# Reading a nanobody interface, swap by swap

The target was a MIP18 family-like domain-containing protein from Chloroflexota.

Target sequence: MEQVKTEDGLREALRAVIDPEIGMNVVELGLIRGIEIEPDRGHIIMIMTTPFCPYAPALLEQSRRTSQEYLGVPTTIEMGLEMWDPSMMEEGAADDWGLF

Starting nanobody, numbered sequentially along the chain: QVQLVESGGGLVQAGGSLRLSCAASGRTLHGYTVGWFRQAPGKEREFVAAINWLLGKTYYADSVKGRFTISRDNAKNTVYLQMNSLKPEDTAVYYCAAVWIKGSLRRPEDADYWGQGTQVTVSS

In silico complex, binder last:
Amino acid sequence: MEQVKTEDGLREALRAVIDPEIGMNVVELGLIRGIEIEPDRGHIIMIMTTPFCPYAPALLEQSRRTSQEYLGVPTTIEMGLEMWDPSMMEEGAADDWGLF
Amino acid sequence: QVQLVESGGGLVQAGGSLRLSCAASGRTLHGYTVGWFRQAPGKEREFVAAINWLLGKTYYADSVKGRFTISRDNAKNTVYLQMNSLKPEDTAVYYCAAVWIKGSLRRPEDADYWGQGTQVTVSS
Repeated sequence: MEQVKTEDGLREALRAVIDPEIGMNVVELGLIRGIEIEPDRGHIIMIMTTPFCPYAPALLEQSRRTSQEYLGVPTTIEMGLEMWDPSMMEEGAADDWGLF
Repeated sequence: QVQLVESGGGLVQAGGSLRLSCAASGRTLHGYTVGWFRQAPGKEREFVAAINWLLGKTYYADSVKGRFTISRDNAKNTVYLQMNSLKPEDTAVYYCAAVWIKGSLRRPEDADYWGQGTQVTVSS
């Protein structure tokens, strides 16, 4: 059974990519801001939780590589211009954090 | 591994103020909830205050609300505890503690990392 390549499937693949400062995946943190899928190429827009993250080049490349493996076509990635905010995290991702 | 070092303790008169610092090395505190516990002689270590680094949310023990303020400085990888209106009952060794960002930091056994402590003595 052949799997159709979708934006949702790509997001699931990207959950394997972990932000090394926080220890959470790039999807639940809301770092994947744009996904473009065409028959012969893919493109990802991604941000970091902090400006000038020293891990940004490695995290971008890991995300690009993971996306390309899922899509099966040449895939590019760029750093988005949005400033990260906790409201960008997936719904419920922070609900039970360190409850007091 | 995270290494925590407290500073800023000392002797102060009741009603005075003191600011404690907890500097971290080894890793950034960006992925942690960081806070303060204290232990008076003959007593168990008790929660004072905590801050979730990523969300910026702060939490305080009832006994210190309105008098103590926890804050953070990303550039210095440091957490501060501003202690105002100090009372003799605040006399204790103050310990910095940290736990992963999703963990609770309410009880001493919750902490993954501890500093060595800094003495605060409030004279009447």

All structures and outcomes here reflect a prediction model's view, not laboratory measurements.

## 1. N52S

The binder's Asn52, in CDR2, packed against the target's Trp97. Here is what N52S did: it sharply lowered predicted affinity, and the swap was dropped. No reliable pose emerged, so the cause was uncertain, though serine may have been too short to support that tryptophan.

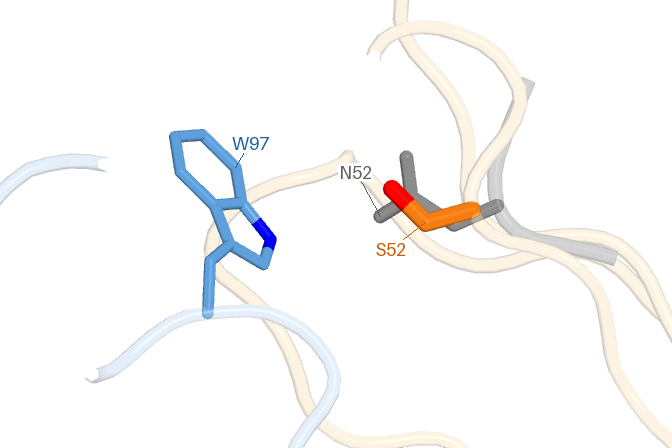
N52S beside the target's Trp97, with the old side chain gray, the new one orange and target residues blue. Throughout, dashed lines are the polar contacts of just the one model drawn; the text goes by what most predictions agree on, which may be fewer bonds.

## 2. Y59G

Tyr59, in the binder's CDR2, rested on the target's Phe100. The modelled interaction benefited from Y59G, and this candidate became the working design.

Gly59 hardly reached the target's Phe100, but the binder's Thr33 now packed there. The binder's Gly103 and Leu105 also gained backbone hydrogen bonds to the target's Leu99 backbone. Removing the ring probably let the target's tail settle against CDR3.

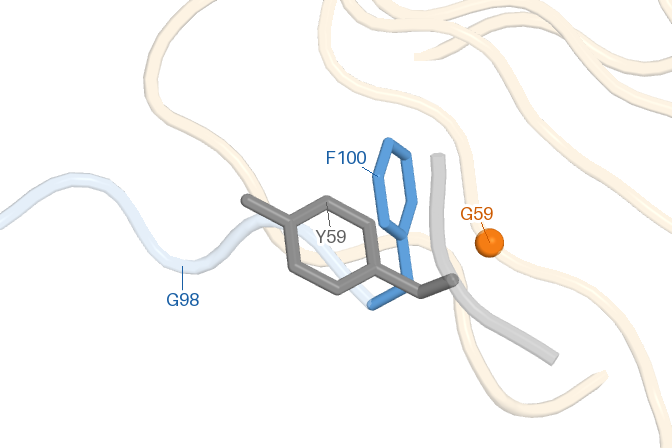
Y59G with the target's Gly98 and Phe100.

## 3. L54M

The binder's Leu54, in CDR2, sat against the target's hydrophobic Ile22, Trp84 and Trp97. With L54M, the binder was expected to bind much less tightly, so leucine stayed.

Met54 kept those partners, while the binder's Leu55 gained the target's Pro86 and its Lys102 formed a salt bridge with the target's Asp96. However, the backbone bonds to the target's Leu99 disappeared, a loss that may have outweighed the gains.

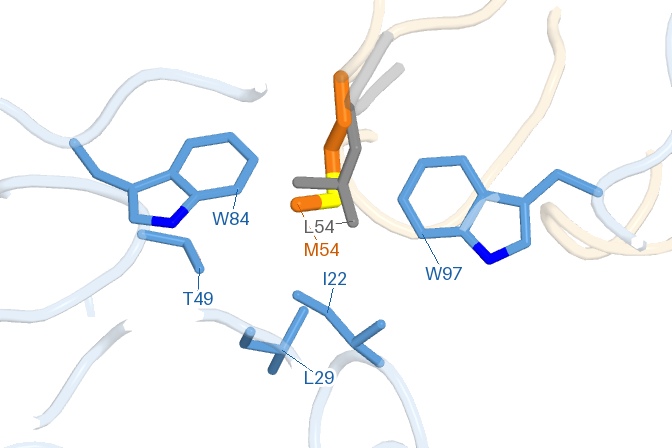
L54M among the target's Ile22, Leu29, Thr49, Trp84 and Trp97.

## 4. K102N

Lys102, in the binder's CDR3, packed on the target's Met24 and Trp97 and made a backbone hydrogen bond with its Gly98. Carrying K102N, the binder formed a far weaker predicted interaction than the working design, which was retained.

Asn102 kept the other contacts but lost the target's Met24, although the binder's Trp100 gained packing on the target's Ile22. Asparagine probably lacked the reach of lysine's long hydrocarbon stem.

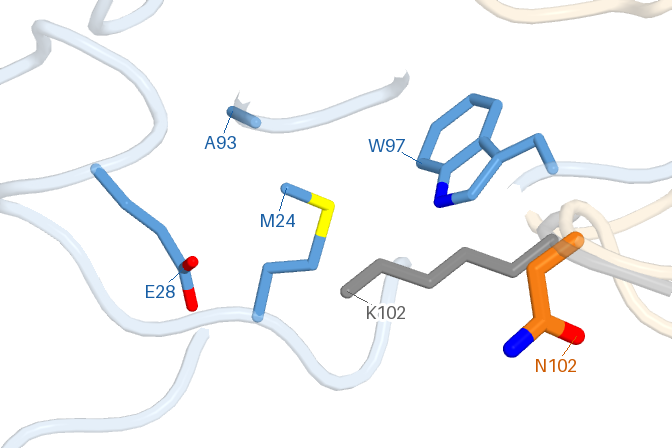
K102N with the target's Met24, Glu28, Ala93 and Trp97.

## 5. T28R

The binder's Thr28, in CDR1, touched and hydrogen-bonded to the target's Glu21. T28R raised predicted affinity and joined the working design.

Arg28 kept the packing but not the hydrogen bond. The binder's Asn74 gained a hydrogen bond to the target's Thr50, while its Arg27 lost one to the target's Pro20 backbone. A positive charge may have suited this acidic target, although no salt bridge appeared.

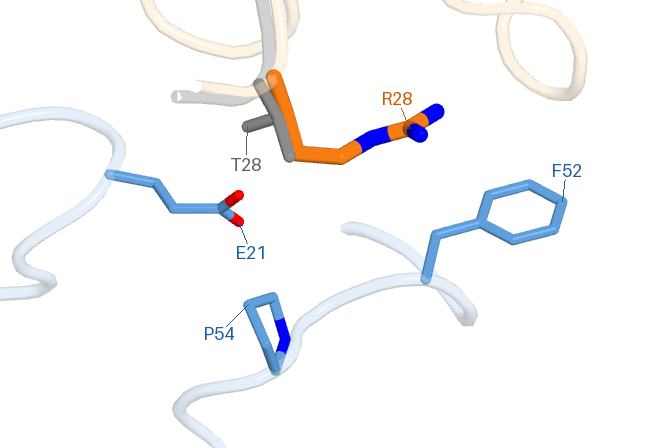
T28R near the target's Glu21, Phe52 and Pro54.

## 6. K102R

The binder's Lys102 still lay against the target's Met24 and Trp97, its backbone bonded to the target's Gly98. The computed interaction suffered with K102R, and lysine stayed. Arginine preserved both the charge and the contacts, leaving the decline unexplained.

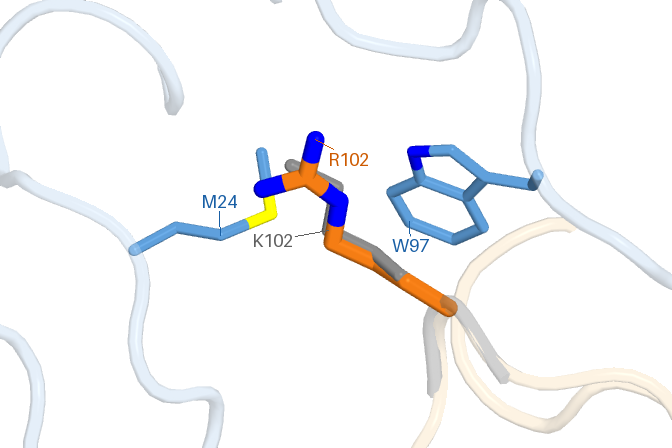
K102R beside the target's Met24 and Trp97.

## 7. L54M

In the working design, now carrying Arg28, Leu54 still touched the target's Ile22, Trp84 and Trp97. With L54M, binding was expected to be less tight, and the candidate was set aside.

Met54 held the same partners, and the binder's Lys102 again reached the target's Asp96. The binder's Gly103 lost its backbone bond to the target's Leu99, suggesting that methionine disturbed the tail's fit in this setting.

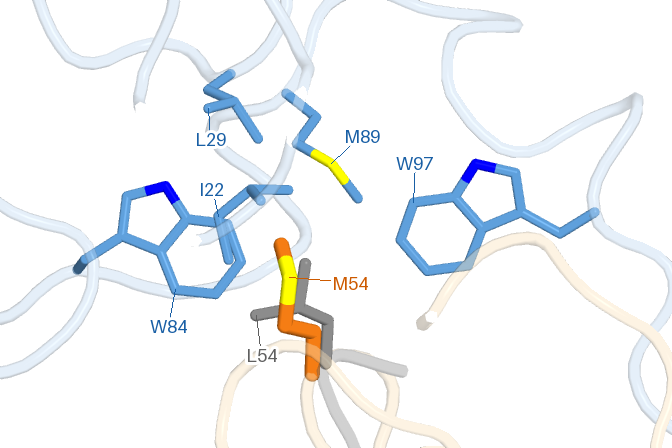
L54M among the target's Ile22, Leu29, Trp84, Met89 and Trp97.

## 8. G31S/L54M/K102R

The binder's Gly31, in CDR1, only grazed the target's Glu21 and Ile22. Its Leu54 and Lys102 both packed on the target's Trp97 and nearby hydrophobic residues. Carrying G31S/L54M/K102R, the binder formed a stronger predicted interaction than the working design, and all three swaps were carried forward.

Ser31 made little contact, while Met54 added the target's Thr49. Arg102 added packing on the target's Ile22, hydrogen bonds to the Ile22 and Gly23 backbone, and a salt bridge with Asp96. The binder's Trp100 moved its hydrogen bond from the target's Ile22 backbone to that of Glu21, and both it and neighboring Ile101 gained packing on Ile22. The binder's His30 lost the target's Ile22, and its Asn74 lost the target's Thr50.

L54M and K102R had each been unfavorable alone, and G31S was never isolated. The swaps may have cooperated, but none could be credited individually.

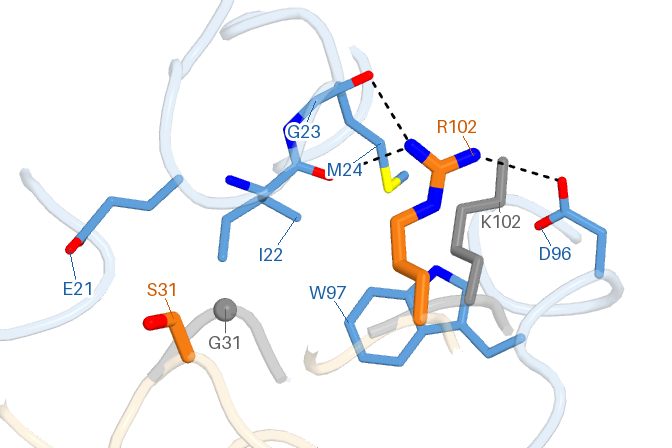
K102R and G31S with the target's Glu21, Ile22, Gly23, Met24, Asp96 and Trp97.

## 9. H30T/T33A/L105R

In CDR1, the binder's His30 hydrogen-bonded to the target's Thr49 and packed on Thr49 and Thr50, while its Thr33 touched the target's Phe100. Leu105, in CDR3, made a backbone bond with the target's Leu99. H30T/T33A/L105R greatly lowered predicted affinity and was discarded. The pose was uncertain, and with several contact sites altered together, no single swap could be blamed.

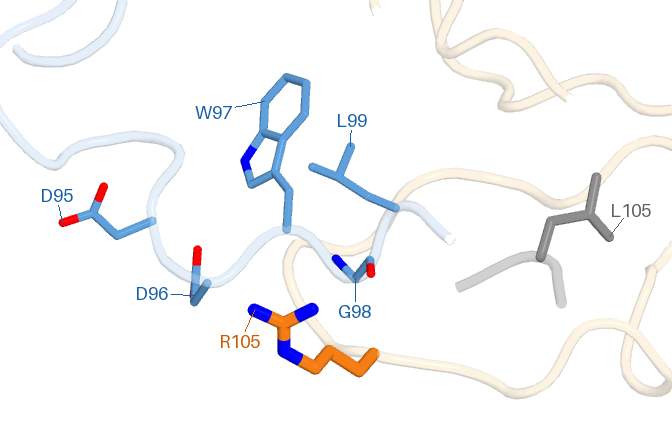
L105R, laid onto the earlier design's pose, beside target residues Asp95 through Leu99.

## 10. G103A

The binder's Gly103, in CDR3, shared a backbone hydrogen bond with the target's Leu99. The modelled interaction was essentially unaffected by G103A, and the working design kept glycine. Ala103 lost that bond, but the binder's Ser104 gained one to the target's Gly98 backbone, perhaps compensating.

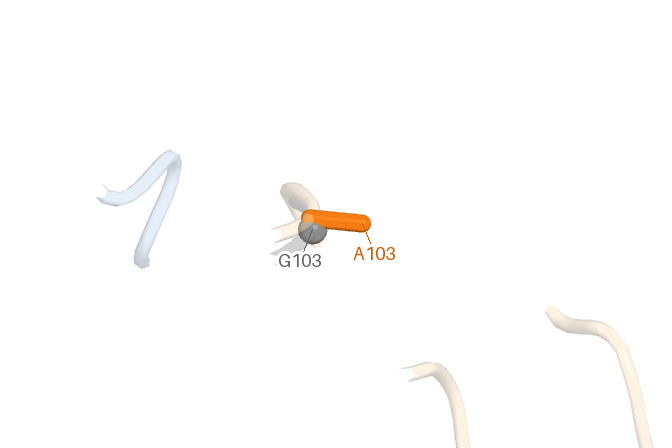
G103A, with no target residue close enough to be drawn.

## 11. N52S

The binder's Asn52 now packed on both Trp97 and Leu99 of the target. With N52S, the binder was expected to bind far less tightly, so asparagine remained.

Ser52 merely brushed the target's Gly98 and Phe100. The binder's Arg28, Leu55 and Ile101 also lost packing on the target's Phe52, Ala94 and Ile22, respectively. The smaller side chain apparently loosened the fit well beyond its own site.

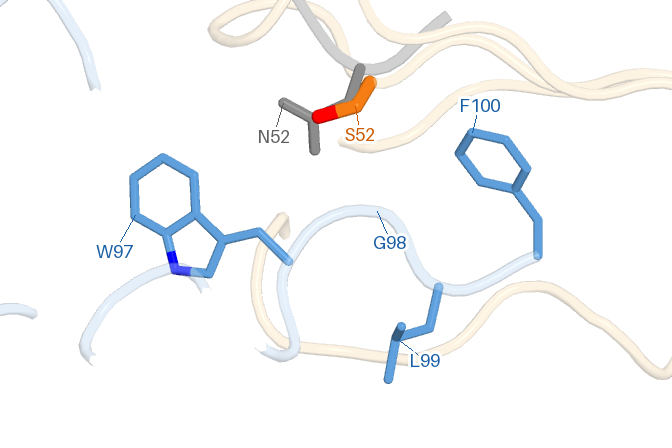
N52S with the target's Trp97, Gly98, Leu99 and Phe100.

## 12. N52Y

This swap put an aromatic ring where the binder's Asn52 met the target's Trp97 and Leu99. Carrying N52Y, the binder formed a much weaker predicted interaction than the working design, which stood.

Tyr52 retained only the target's Leu99, and CDR3 lost contacts with the target's Ile22, Gly98 and Leu99. Taken with the serine results, this suggested a snug site suited to asparagine's intermediate size.

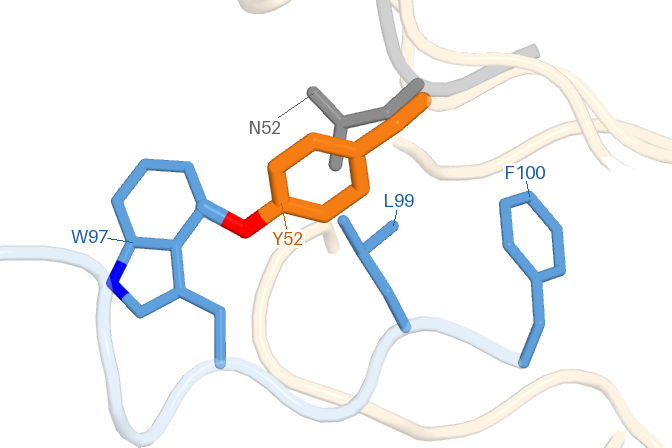
N52Y with the target's Trp97, Leu99 and Phe100.

## 13. R28L/R102F/L105V

The binder's Arg28 packed on the target's Phe52, its Arg102 linked the target's Ile22 loop to Asp96 through Gly98, and its Leu105 bonded to the target's Leu99 backbone. R28L/R102F/L105V cut predicted affinity steeply and was not kept.

No dependable pose was found. Phenylalanine could not have supplied arginine's salt bridge or side-chain hydrogen bonds, but the other swaps may also have mattered.

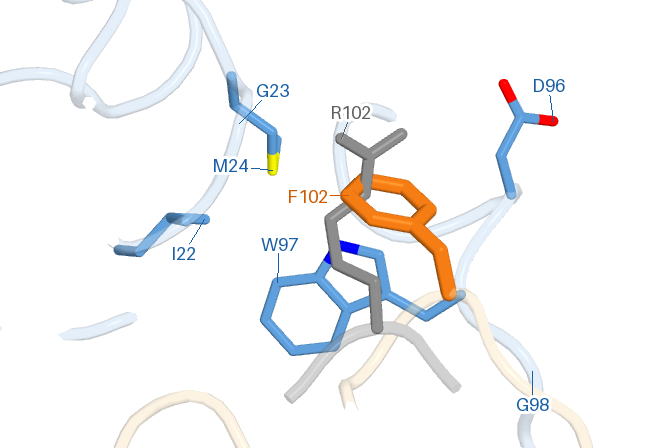
R102F with the target's Ile22, Gly23, Met24, Asp96, Trp97 and Gly98.

## 14. I51Y/G59L/W100Q

The binder's Ile51 and Gly59, in CDR2, scarcely touched the target's Phe100. Its Trp100, in CDR3, packed on the target's Ile22 and hydrogen-bonded to the Glu21 backbone. The computed interaction suffered heavily with I51Y/G59L/W100Q, and the working design was unchanged.

Tyr51 stayed peripheral, and the binder's Leu59 and Lys57 packed on the target's Phe100. Gln100 made no stable contact, and the binder's Asn52 lost the target's Trp97. Losing the indole ring and refilling position 59 were both plausible causes.

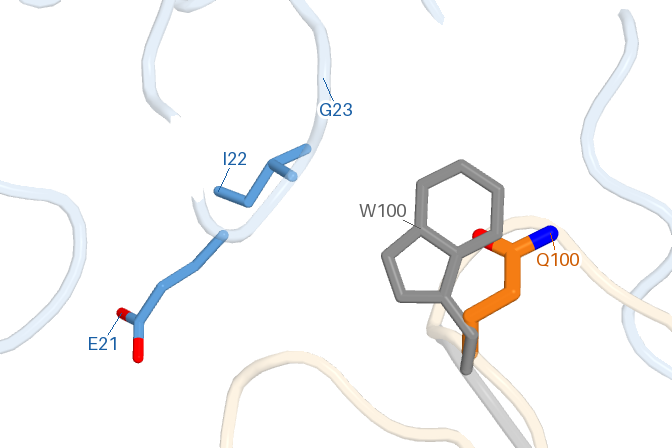
W100Q beside the target's Glu21, Ile22 and Gly23.

## 15. H30I/K57W/T58I

The binder's His30 engaged the target's Thr49 and Thr50, whereas its Lys57 and Thr58, in CDR2, only skimmed the target's tail. With H30I/K57W/T58I, much weaker binding was expected, and the swaps were dropped. The model gave no trustworthy pose. Isoleucine could not have replaced histidine's side-chain hydrogen bonding, though its effect was not isolated.

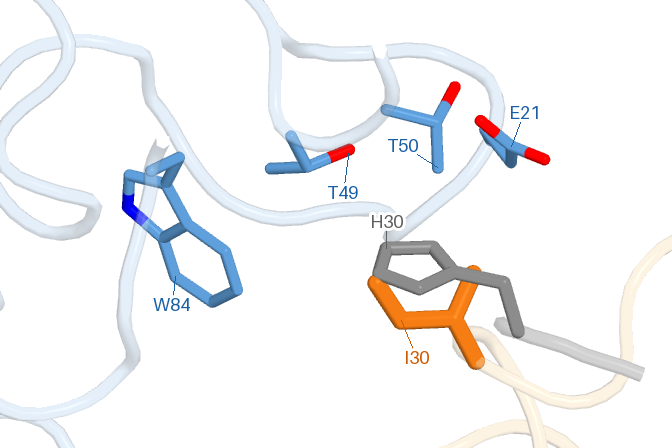
H30I near the target's Glu21, Thr49, Thr50 and Trp84.

## 16. I101F

The binder's Ile101, in CDR3, packed against the target's Ile22 and Trp97. Carrying I101F, the binder formed a far weaker predicted interaction than the working design, so isoleucine stayed. With no reliable pose, the reason remained tentative, but a rigid ring may have been too bulky there.

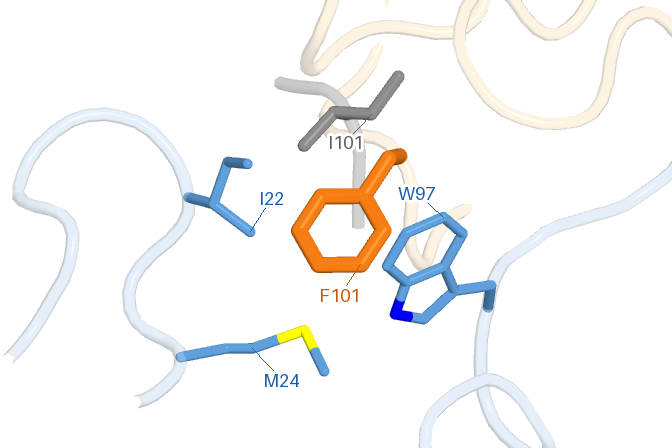
I101F with the target's Ile22, Met24 and Trp97.

## What the target wants from a binder

Candidate 8 was the best overall. It carried T28R/G31S/L54M/Y59G/K102R, had a confidently modelled interface, and was predicted to bind far better than the starting nanobody.

Final sequence: QVQLVESGGGLVQAGGSLRLSCAASGRRLHSYTVGWFRQAPGKEREFVAAINWMLGKTGYADSVKGRFTISRDNAKNTVYLQMNSLKPEDTAVYYCAAVWIRGSLRRPEDADYWGQGTQVTVSS

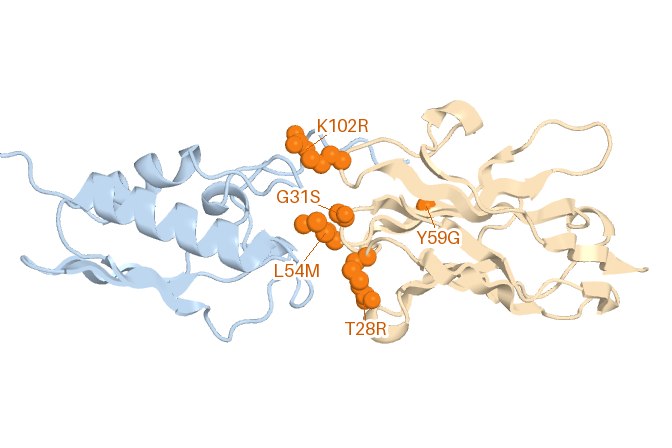
The final complex, with the target pale blue, the binder pale orange and side chains that differ from the start as orange spheres.

The predictions favored a close hydrophobic fit around the target's Ile22 and Trp97, supplied by the binder's Met54, Leu55, Trp100 and Ile101, with medium-sized Asn52 alongside. Binder position 102 suited a long, positively charged side chain. Arg102 and Met54 were favored only in combination with each other and Ser31; as single swaps, each lost to the original residue.

At the target's tail, the predictions favored glycine over tyrosine at binder position 59, with Thr33 packing on the target's Phe100 and the CDR3 backbone bonding to its Gly98 and Leu99. In CDR1, they favored Arg28, while His30 provided a polar contact with the target's Thr49.

Binder position 103 tolerated alanine. The predictions argued against serine or tyrosine at 52, asparagine at 102 and phenylalanine at 101, and more tentatively against replacing His30 or Trp100, which were changed only alongside other residues.